# Editing a minibinder against clostridial MsrA

The target is peptide methionine sulfoxide reductase MsrA from Clostridia: MNKRVVYLAGGCFWGVERYFQLLGEGVLETETGYANGNTPHPTYEEVCSGTTGHVETVKLTYDTDVLTLREIMAHFFRMIDPTTKNRQGNDIGTQYRSGVYVETMDDFKSVCEYIDFRRKDYERPIVVEVLKLRNYYTAEDYHQNYLNDRPFGYCHVNLCLAMKPLSAEEMPVLSEEEDA

The starting design is a 76-residue minibinder: MNYKKYYLKRMEKSYEKALKKVAGYSEEYREFVKYAFNYALKQLDRLTSEEDMKELLEEFRSWLEFFIEEAEEKNR

In silico complex, binder last:
């Protein structure tokens, strides 16, 4: 088992967290939080004001022997419109911007490779930010596992997609050329 | 105004500076700097908004800073 962490900002963190919980296989832990803003230890209310620079983010801990970062990116792209700026669905604001935050150069390259692969699928530019994780603060206990306890609560994600196998259109074919 | 030309020149300057800063370390850092630049060019080509181009430049510079920091930390 090889644990890795990636931080996913795809709008309201309730739906993003629940999707990966339902996916299950290779997902070791999910946590909702606030990332890459300008203030320490923000509250939900402070983040919602739009003044902190923080984004609603899911910290995803996964087993790389079971679930790859490329597969995570494929699932993530199901949840978001990667061409919209500072919004996902009805959630408008900089705290709902789309991003992937990583901690290693190899993960940075893997995420960028996925975006390169998908760029052809969108008429408008992909505006998902790809950044090093600079800071992260766990959200309030109330926000953890929210949709597990409240299955009919607000969710911007079509959670049924977690049951759908990844398709060739969503996954780059691994080859020696891609590894070179 | 030709925003793409302006932001391309600024990306090129940042790229050249980063290459010099990592030149004394293992070849992998130079390869990541080159990769990040090529990725940023592909993104820039598709953008139409100056605000998005400015954000891309900031994102690109953040990647470069990260690679430089990694090189310096692992080779002190």
């Amino acid at each position: 088992m090889n644990k890795r962490v990636v931080y996913l900002a795809g709008g309201c963190f309730w739906g993003v967290e629940r999707y990966f919980q339902l996916l299950g296989e290779g997902v070791l832990e999910t946590e909702t939080g606030y990332a890459n803003g300008n203030t320490p230890h923000p509250t939900y209310e402070e983040v919602c004001s739009g003044t902190t620079g923080h984004v609603e983010t899911v910290k995803l801990t996964y087993d790389t022997d079971v679930l790859t970062l490329r597969e995570i990116m494929a699932h993530f792209f199901r949840m978001i419109d990667p061409t919209t700026k500072n919004r996902q669905g009805n959630d408008i604001g900089t705290q709902y911007r789309s991003g992937v935050y990583v901690e290693t150069m190899d993960d940075f390259k893997s995420v960028c490779e996925y975006i390169d692969f998908r760029r052809k699928d969108y008429e408008r530019p992909i505006v998902v930010e790809v950044l090093k994780l600079r800071n992260y603060y766990t959200a309030e206990d109330y926000h953890q596992n929210y949709l597990n306890d409240r299955p009919f609560g607000y969710c911007h994600v079509n959670l049924c997609l977690a049951m759908k196998p990844l398709s060739a259109e969503e996954m780059p074919v691994l080859s020696e050329e891609e590894d070179a | 105004m030709n925003y793409k030309k302006y932001y391309l020149k600024r990306m090129e300057k940042s790229y050249e500076k980063a290459l010099k800063k990592v030149a004394g370390y293992s070849e992998e850092y130079r390869e990541f700097v080159k990769y990040a630049f090529n990725y940023a060019l592909k993104q820039l080509d598709r953008l139409t908004s100056e605000e998005d181009m400015k954000e891309l430049l900031e994102e690109f510079r953040s990647w470069l800073e990260f690679f430089i920091e990694e090189a310096e930390e692992k080779n002190r």

The site centers on a target helix bearing M105, F108 and C112 alongside the charged K109, D116 and R119. Next to it are strand residues V102 and E129 to K132, and loop residues including K85 and P125. The binder meets this surface with its second helix (contact positions 29 to 46) and third helix (51 to 70).

All structures here are computed, so read every effect on binding as a prediction rather than a measurement. Each candidate is made from, and compared with, the best design so far, called the reference.

## E28D/F67D

E28D/F67D makes the modelled interaction much weaker. In the reference, binder E28 only grazes target M105, while F67 rests against target M105 and F108. The candidate cannot be placed reliably. Putting a charge against those nonpolar side chains is a likely cause, although the edits are not tested separately.

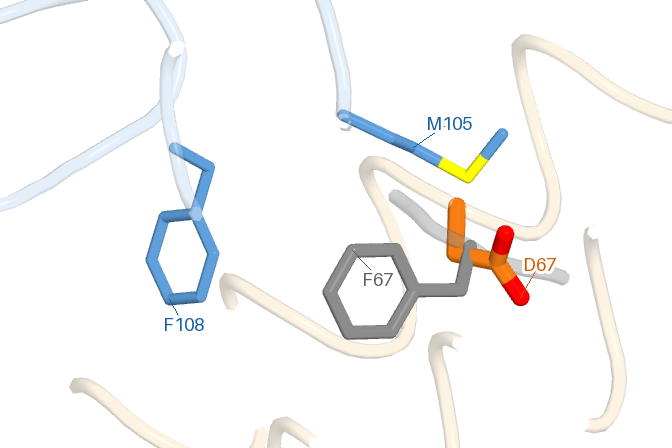
F67D beside target M105 and F108, with the old side chain gray, the new one orange and target residues blue, as in all the close-ups. Throughout, dashed lines are the polar contacts of just the one model drawn; some don't hold up in repeat predictions, and the text doesn't count them.

## Y39D/K42Y

This candidate, Y39D/K42Y, is far inferior by the score. Binder Y39 had covered target C112, I115 and D116, and K42 had formed a salt bridge with D116. No dependable binding mode emerges. Removing a ring and a positive charge while adding an acid near target D116 plausibly spoils both shape and charge matching.

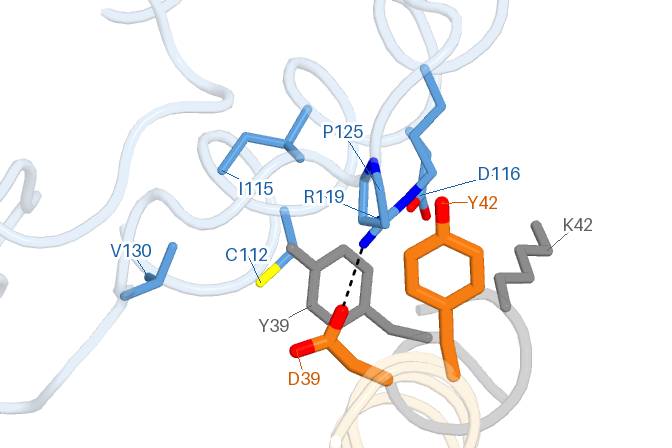
Y39D/K42Y with target C112, I115, D116, R119, P125 and V130.

## E55N/E70K

With E55N/E70K, the modelled interaction weakens sharply. Binder E55 had paired with target K85, whereas neutral N55 finds no lasting partner. Binder K70 only brushes target M105, against which E70 had rested. Either loss may contribute.

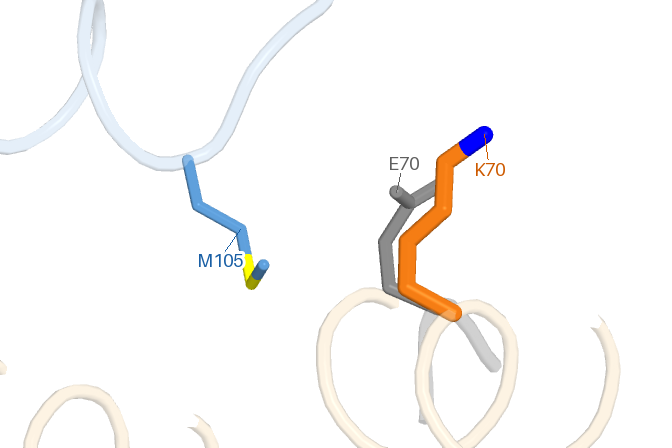
E70K beside target M105.

## K42W/F67E

K42W/F67E also gives a much weaker modelled interaction, and the binder's position becomes uncertain. Tryptophan cannot reproduce the salt bridge from binder K42 to target D116. Glutamate replaces the ring that lay against target M105 and F108, making this another failure with an acid at binder position 67.

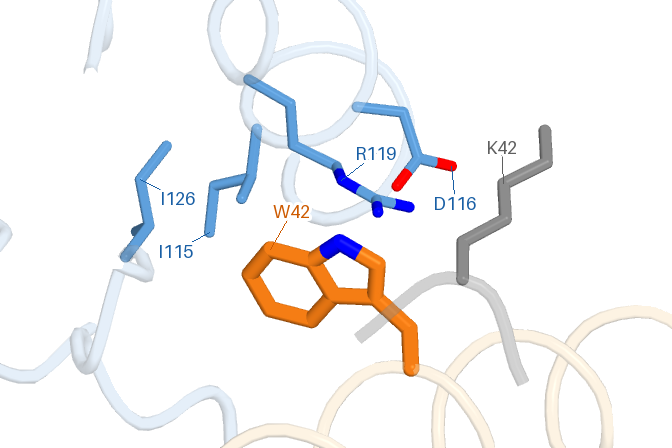
K42W with target I115, D116, R119 and I126.

## Y35I/Y39M

By the score, Y35I/Y39M is greatly inferior. Binder Y35 had lain against target K109 and C112 and hydrogen-bonded to the backbone of E113, with binder Y39 further along the same target helix. No convincing complex is found. Both replacements are hydrophobic, which suggests that this surface needs the breadth of at least one ring.

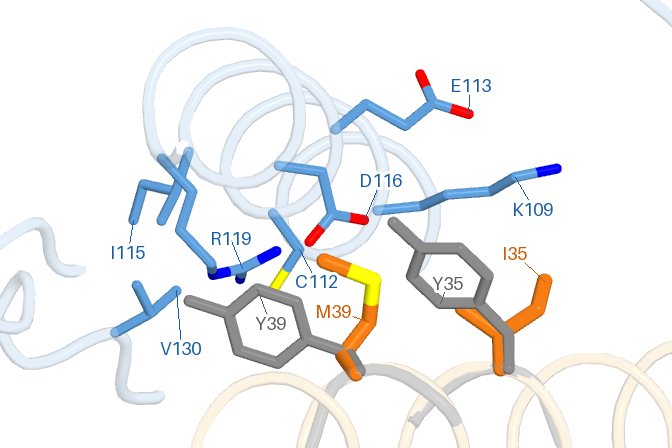
Y35I/Y39M laid onto the earlier design's pose, with target K109, C112, E113, I115, D116, R119 and V130.

## Y35F/R46D

Y35F/R46D strengthens the modelled interaction. Binder F35 gives up the tyrosine's hydrogen bond but lies against target F108, K109, C112 and E113. Binder R46 had hydrogen-bonded to the backbone of target R119 and Y122, at the price of sitting near R119's positive charge. D46 instead forms a salt bridge with R119 and stays against target P125.

Binder Q43 loses its hydrogen bonds to target R119 and I126. Turning repulsion into attraction and extending the ring's contacts could each offset that loss. This candidate becomes the reference, and both edits carry forward.

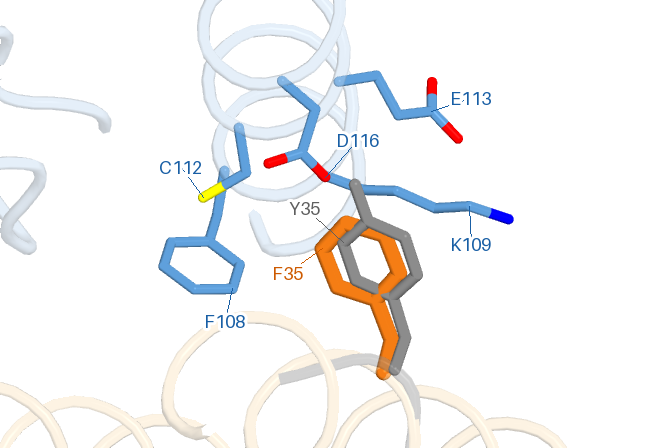
Y35F with target F108, K109, C112, E113 and D116.

## F35Q/Y39D

After F35Q/Y39D, the modelled interaction is far weaker. Both binder rings flanking target C112 give way to polar side chains, and no reliable placement remains. The lost nonpolar cover and an acid near target D116 are both plausible causes.

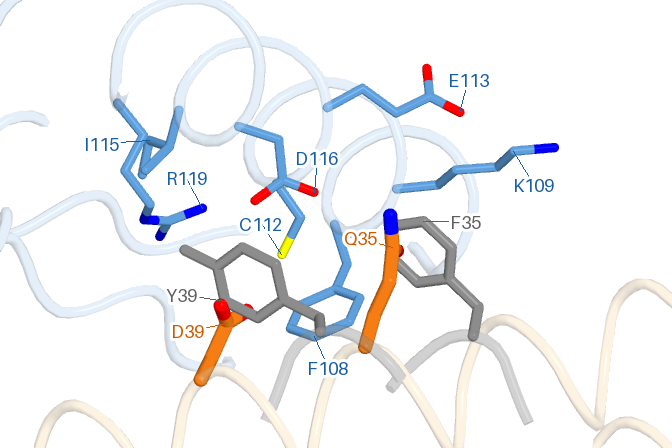
F35Q/Y39D with target F108, K109, C112, E113, I115, D116 and R119.

## Y39W/F66Y

Y39W/F66Y is inferior by the score. Binder W39 still touches target C112 and adds hydrogen bonds to its backbone and to D116. Binder Y66 bonds to the backbone of target E103 and keeps M105 and K132, but leaves T104. Elsewhere, binder W63 gains strand contacts while E70 leaves target M105. New hydrogen bonds need not pay off, perhaps because their groups must first shed water.

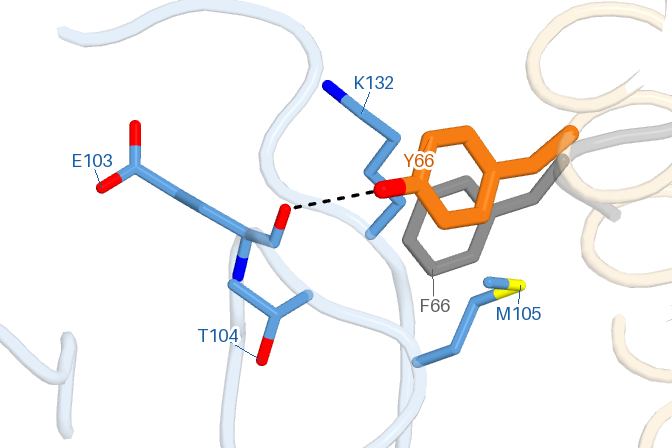
F66Y with target E103, T104, M105 and K132.

## K42P/E59D

K42P/E59D leaves the modelled interaction about the same, and the reference stands. Binder P42 loses the salt bridge to target D116. The shorter D59 keeps target L131 but loses E129 and the hydrogen bond to the V130 backbone. Binder D46 also loses its bridge to target R119, which Q43 now touches. The contacts do not explain why these losses, and a proline within a helix, are tolerated.

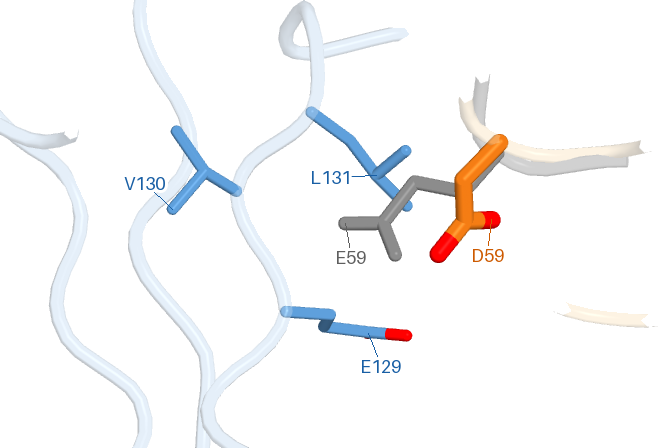
E59D with target E129, V130 and L131.

## F35Y/E51D

The score does not meaningfully separate F35Y/E51D from the reference, which stays. Binder Y35 retains target F108, K109 and C112, losing E113. Binder E51 had only skimmed target K85, and D51 has no stable contact. Either ring appears acceptable at position 35, hinting that the earlier gain owes more to R46D, though no candidate isolates it.

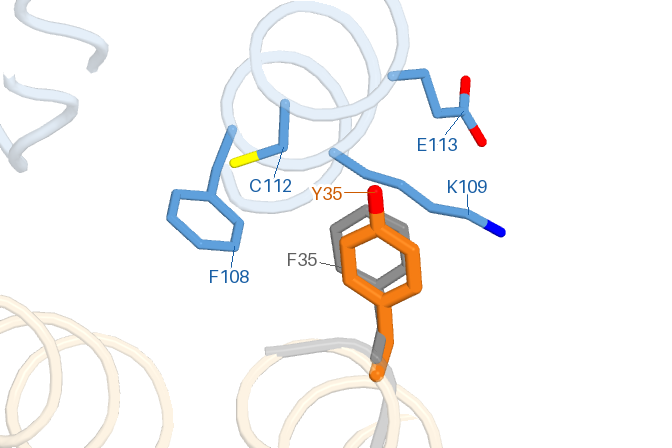
F35Y with target F108, K109, C112 and E113.

## K42A/E70L

The modelled interaction gets weaker with K42A/E70L. Binder L70 touches target M105 as glutamate did, but A42 cannot bridge to target D116. Binder D46 loses its bridge to target R119 and F66 leaves M105, despite new contacts from binder Q43 and W63. The lost bridges alone are an incomplete explanation, since K42P/E59D loses them without penalty.

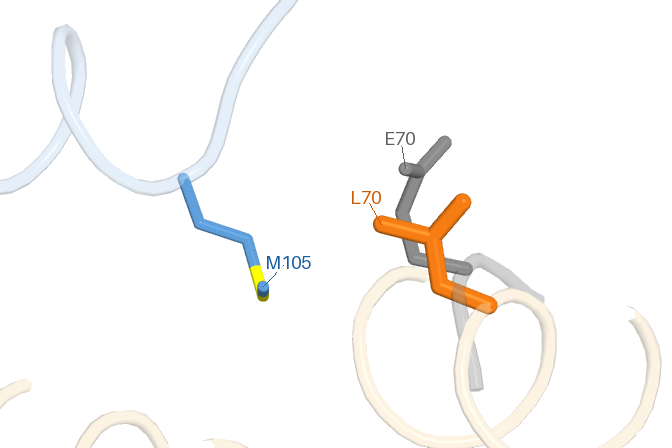
E70L beside target M105.

## E51K/F67Q

E51K/F67Q proves inferior by the score. Binder position 51 trades a marginal contact with target K85 for one with N86. Binder Q67 keeps target M105 but loses F108, and Y29 and E70 both leave M105, although W63 gains contacts. Together with the acidic replacements, this suggests that position 67 needs a nonpolar side chain.

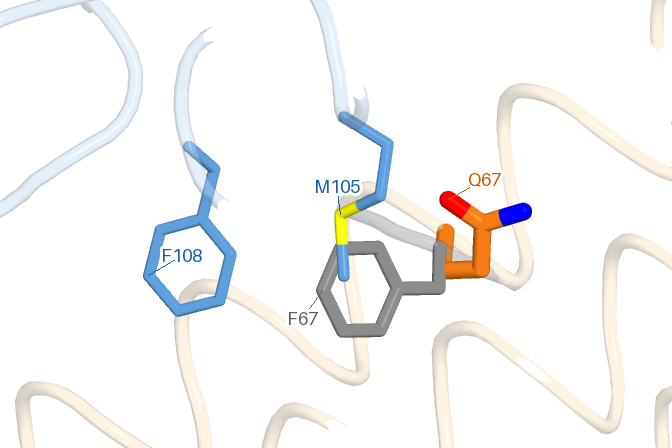
F67Q with target M105 and F108.

## Q43D/E55F

For Q43D/E55F, the result is a weaker modelled interaction. Binder D43 gains a salt bridge to target R119, where glutamine had only grazed I126. Binder F55 reaches target L131 but abandons the bridge to K85, and E59 loses its bond to the target V130 backbone. Both replacements of E55 accompany a decline, so its pairing with K85 may matter.

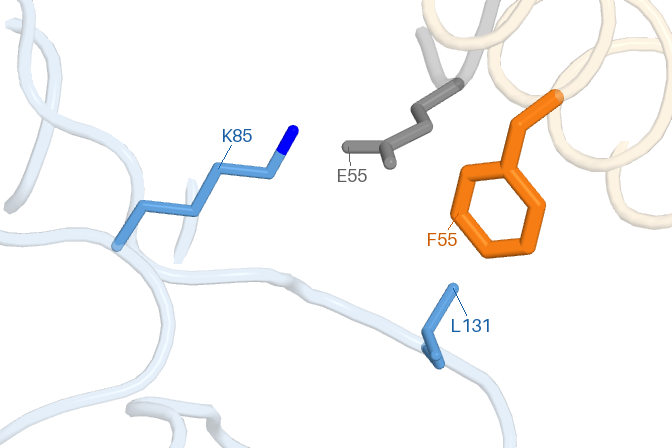
E55F with target K85 and L131.

## F35H/E70Y

F35H/E70Y greatly weakens the modelled interaction, leaving no trustworthy arrangement of the two proteins. Histidine is smaller and more polar than the binder phenylalanine that lay against target F108 and C112, so aromaticity alone may not suffice. A bulky binder Y70 beside target M105 could also be responsible.

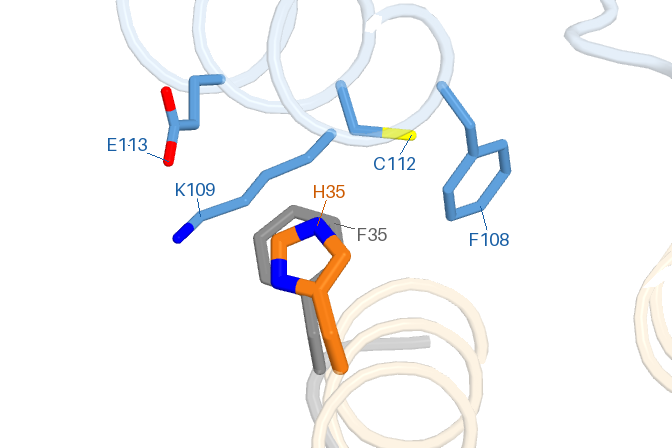
F35H with target F108, K109, C112 and E113.

## F32V/Q43E

F32V/Q43E comes out inferior by the score. Binder V32 keeps target M105 and K109 but no longer reaches D106, and E43 only brushes target R119. Binder F66 leaves target T104 and M105, while E59 loses its backbone bond and sits near the like-charged target E129. The cost may come from these wider shifts as much as from the smaller side chain.

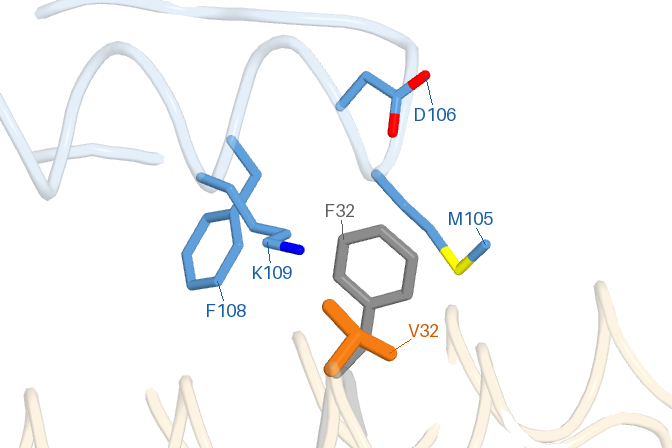
F32V with target M105, D106, F108 and K109.

## F32D/W63I

With F32D/W63I, the modelled interaction is essentially unchanged, so the reference is kept. Binder D32 exchanges the ring's contacts for a salt bridge with target K109. Binder I63 keeps target F108 and adds L131, but cannot make tryptophan's hydrogen bond to the V130 backbone. Binder E59 loses its bond there too, and Y29 leaves target M105. The new bridge may compensate for these losses.

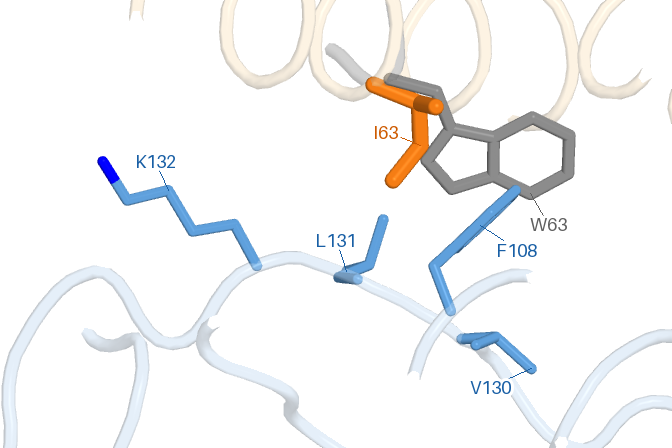
W63I with target F108, V130, L131 and K132.

## F35L/E51R

The candidate F35L/E51R is far inferior by the score and has no well-defined binding mode. Leucine lacks the flat face that binder F35 presents to the target helix, and binder R51 brings a positive charge toward target K85. Either could hurt, though every candidate without phenylalanine or tyrosine at position 35 has fared very poorly.

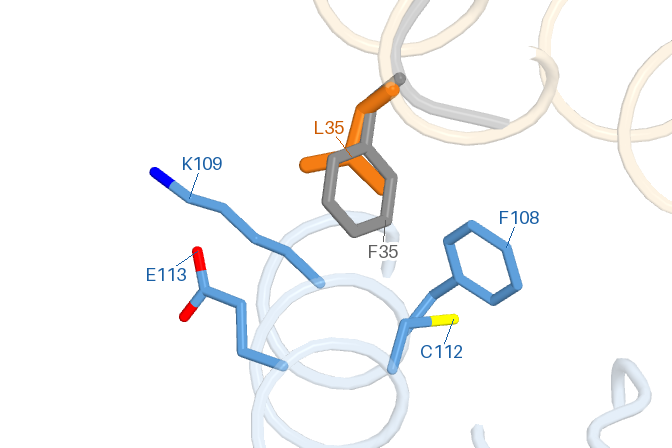
F35L with target F108, K109, C112 and E113.

## K42R/F66W

K42R/F66W makes the modelled interaction stronger. Binder R42 preserves the salt bridge with target D116. Binder W66 keeps target T104, M105 and K132 and also reaches V102 and F108. The larger ring probably fills this nonpolar patch more fully, although arginine may share the credit. This candidate becomes the reference.

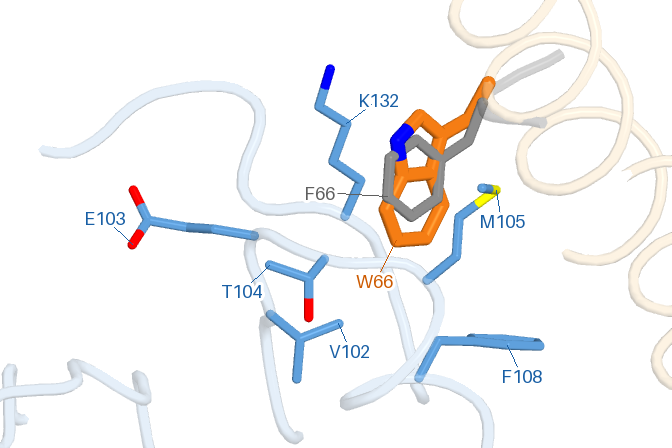
F66W with target V102, E103, T104, M105, F108 and K132.

## The final design

The best design carries Y35F/K42R/R46D/F66W: MNYKKYYLKRMEKSYEKALKKVAGYSEEYREFVKFAFNYALRQLDDLTSEEDMKELLEEFRSWLEWFIEEAEEKNR

Its modelled interaction is much stronger than that of the starting design, and its interface is predicted with confidence.

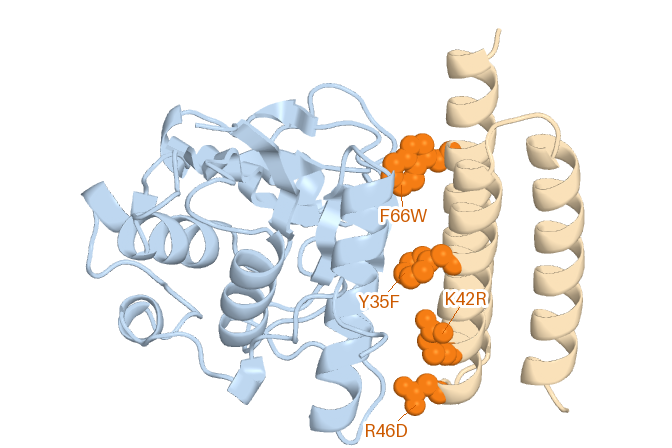
The whole final complex, with the target pale blue, the binder pale orange and side chains that differ from the start as orange spheres.

## What this target wants from a binder

The predictions favor an aromatic core around target M105, F108 and C112. On the binder, that means phenylalanine or tyrosine at 35, tyrosine at 39, tryptophan at 66 and phenylalanine at 67. Positions 32 and 63 look more flexible, since aspartate and isoleucine are tolerated there together.

Around this core, the predictions favor matched charges: binder D46 opposite target R119, E55 opposite K85, and R42 opposite D116, although that last bridge is not indispensable. Binder E70 is worth retaining beside target M105, as every candidate replacing it is inferior.

They disfavor aliphatic or more polar replacements at binder position 35, polar or acidic residues at 67, aspartate at 39, bulky rings at 42 and positive charges at 51. Because every edit is tested with a partner, these preferences are inferences, best supported where several candidates agree.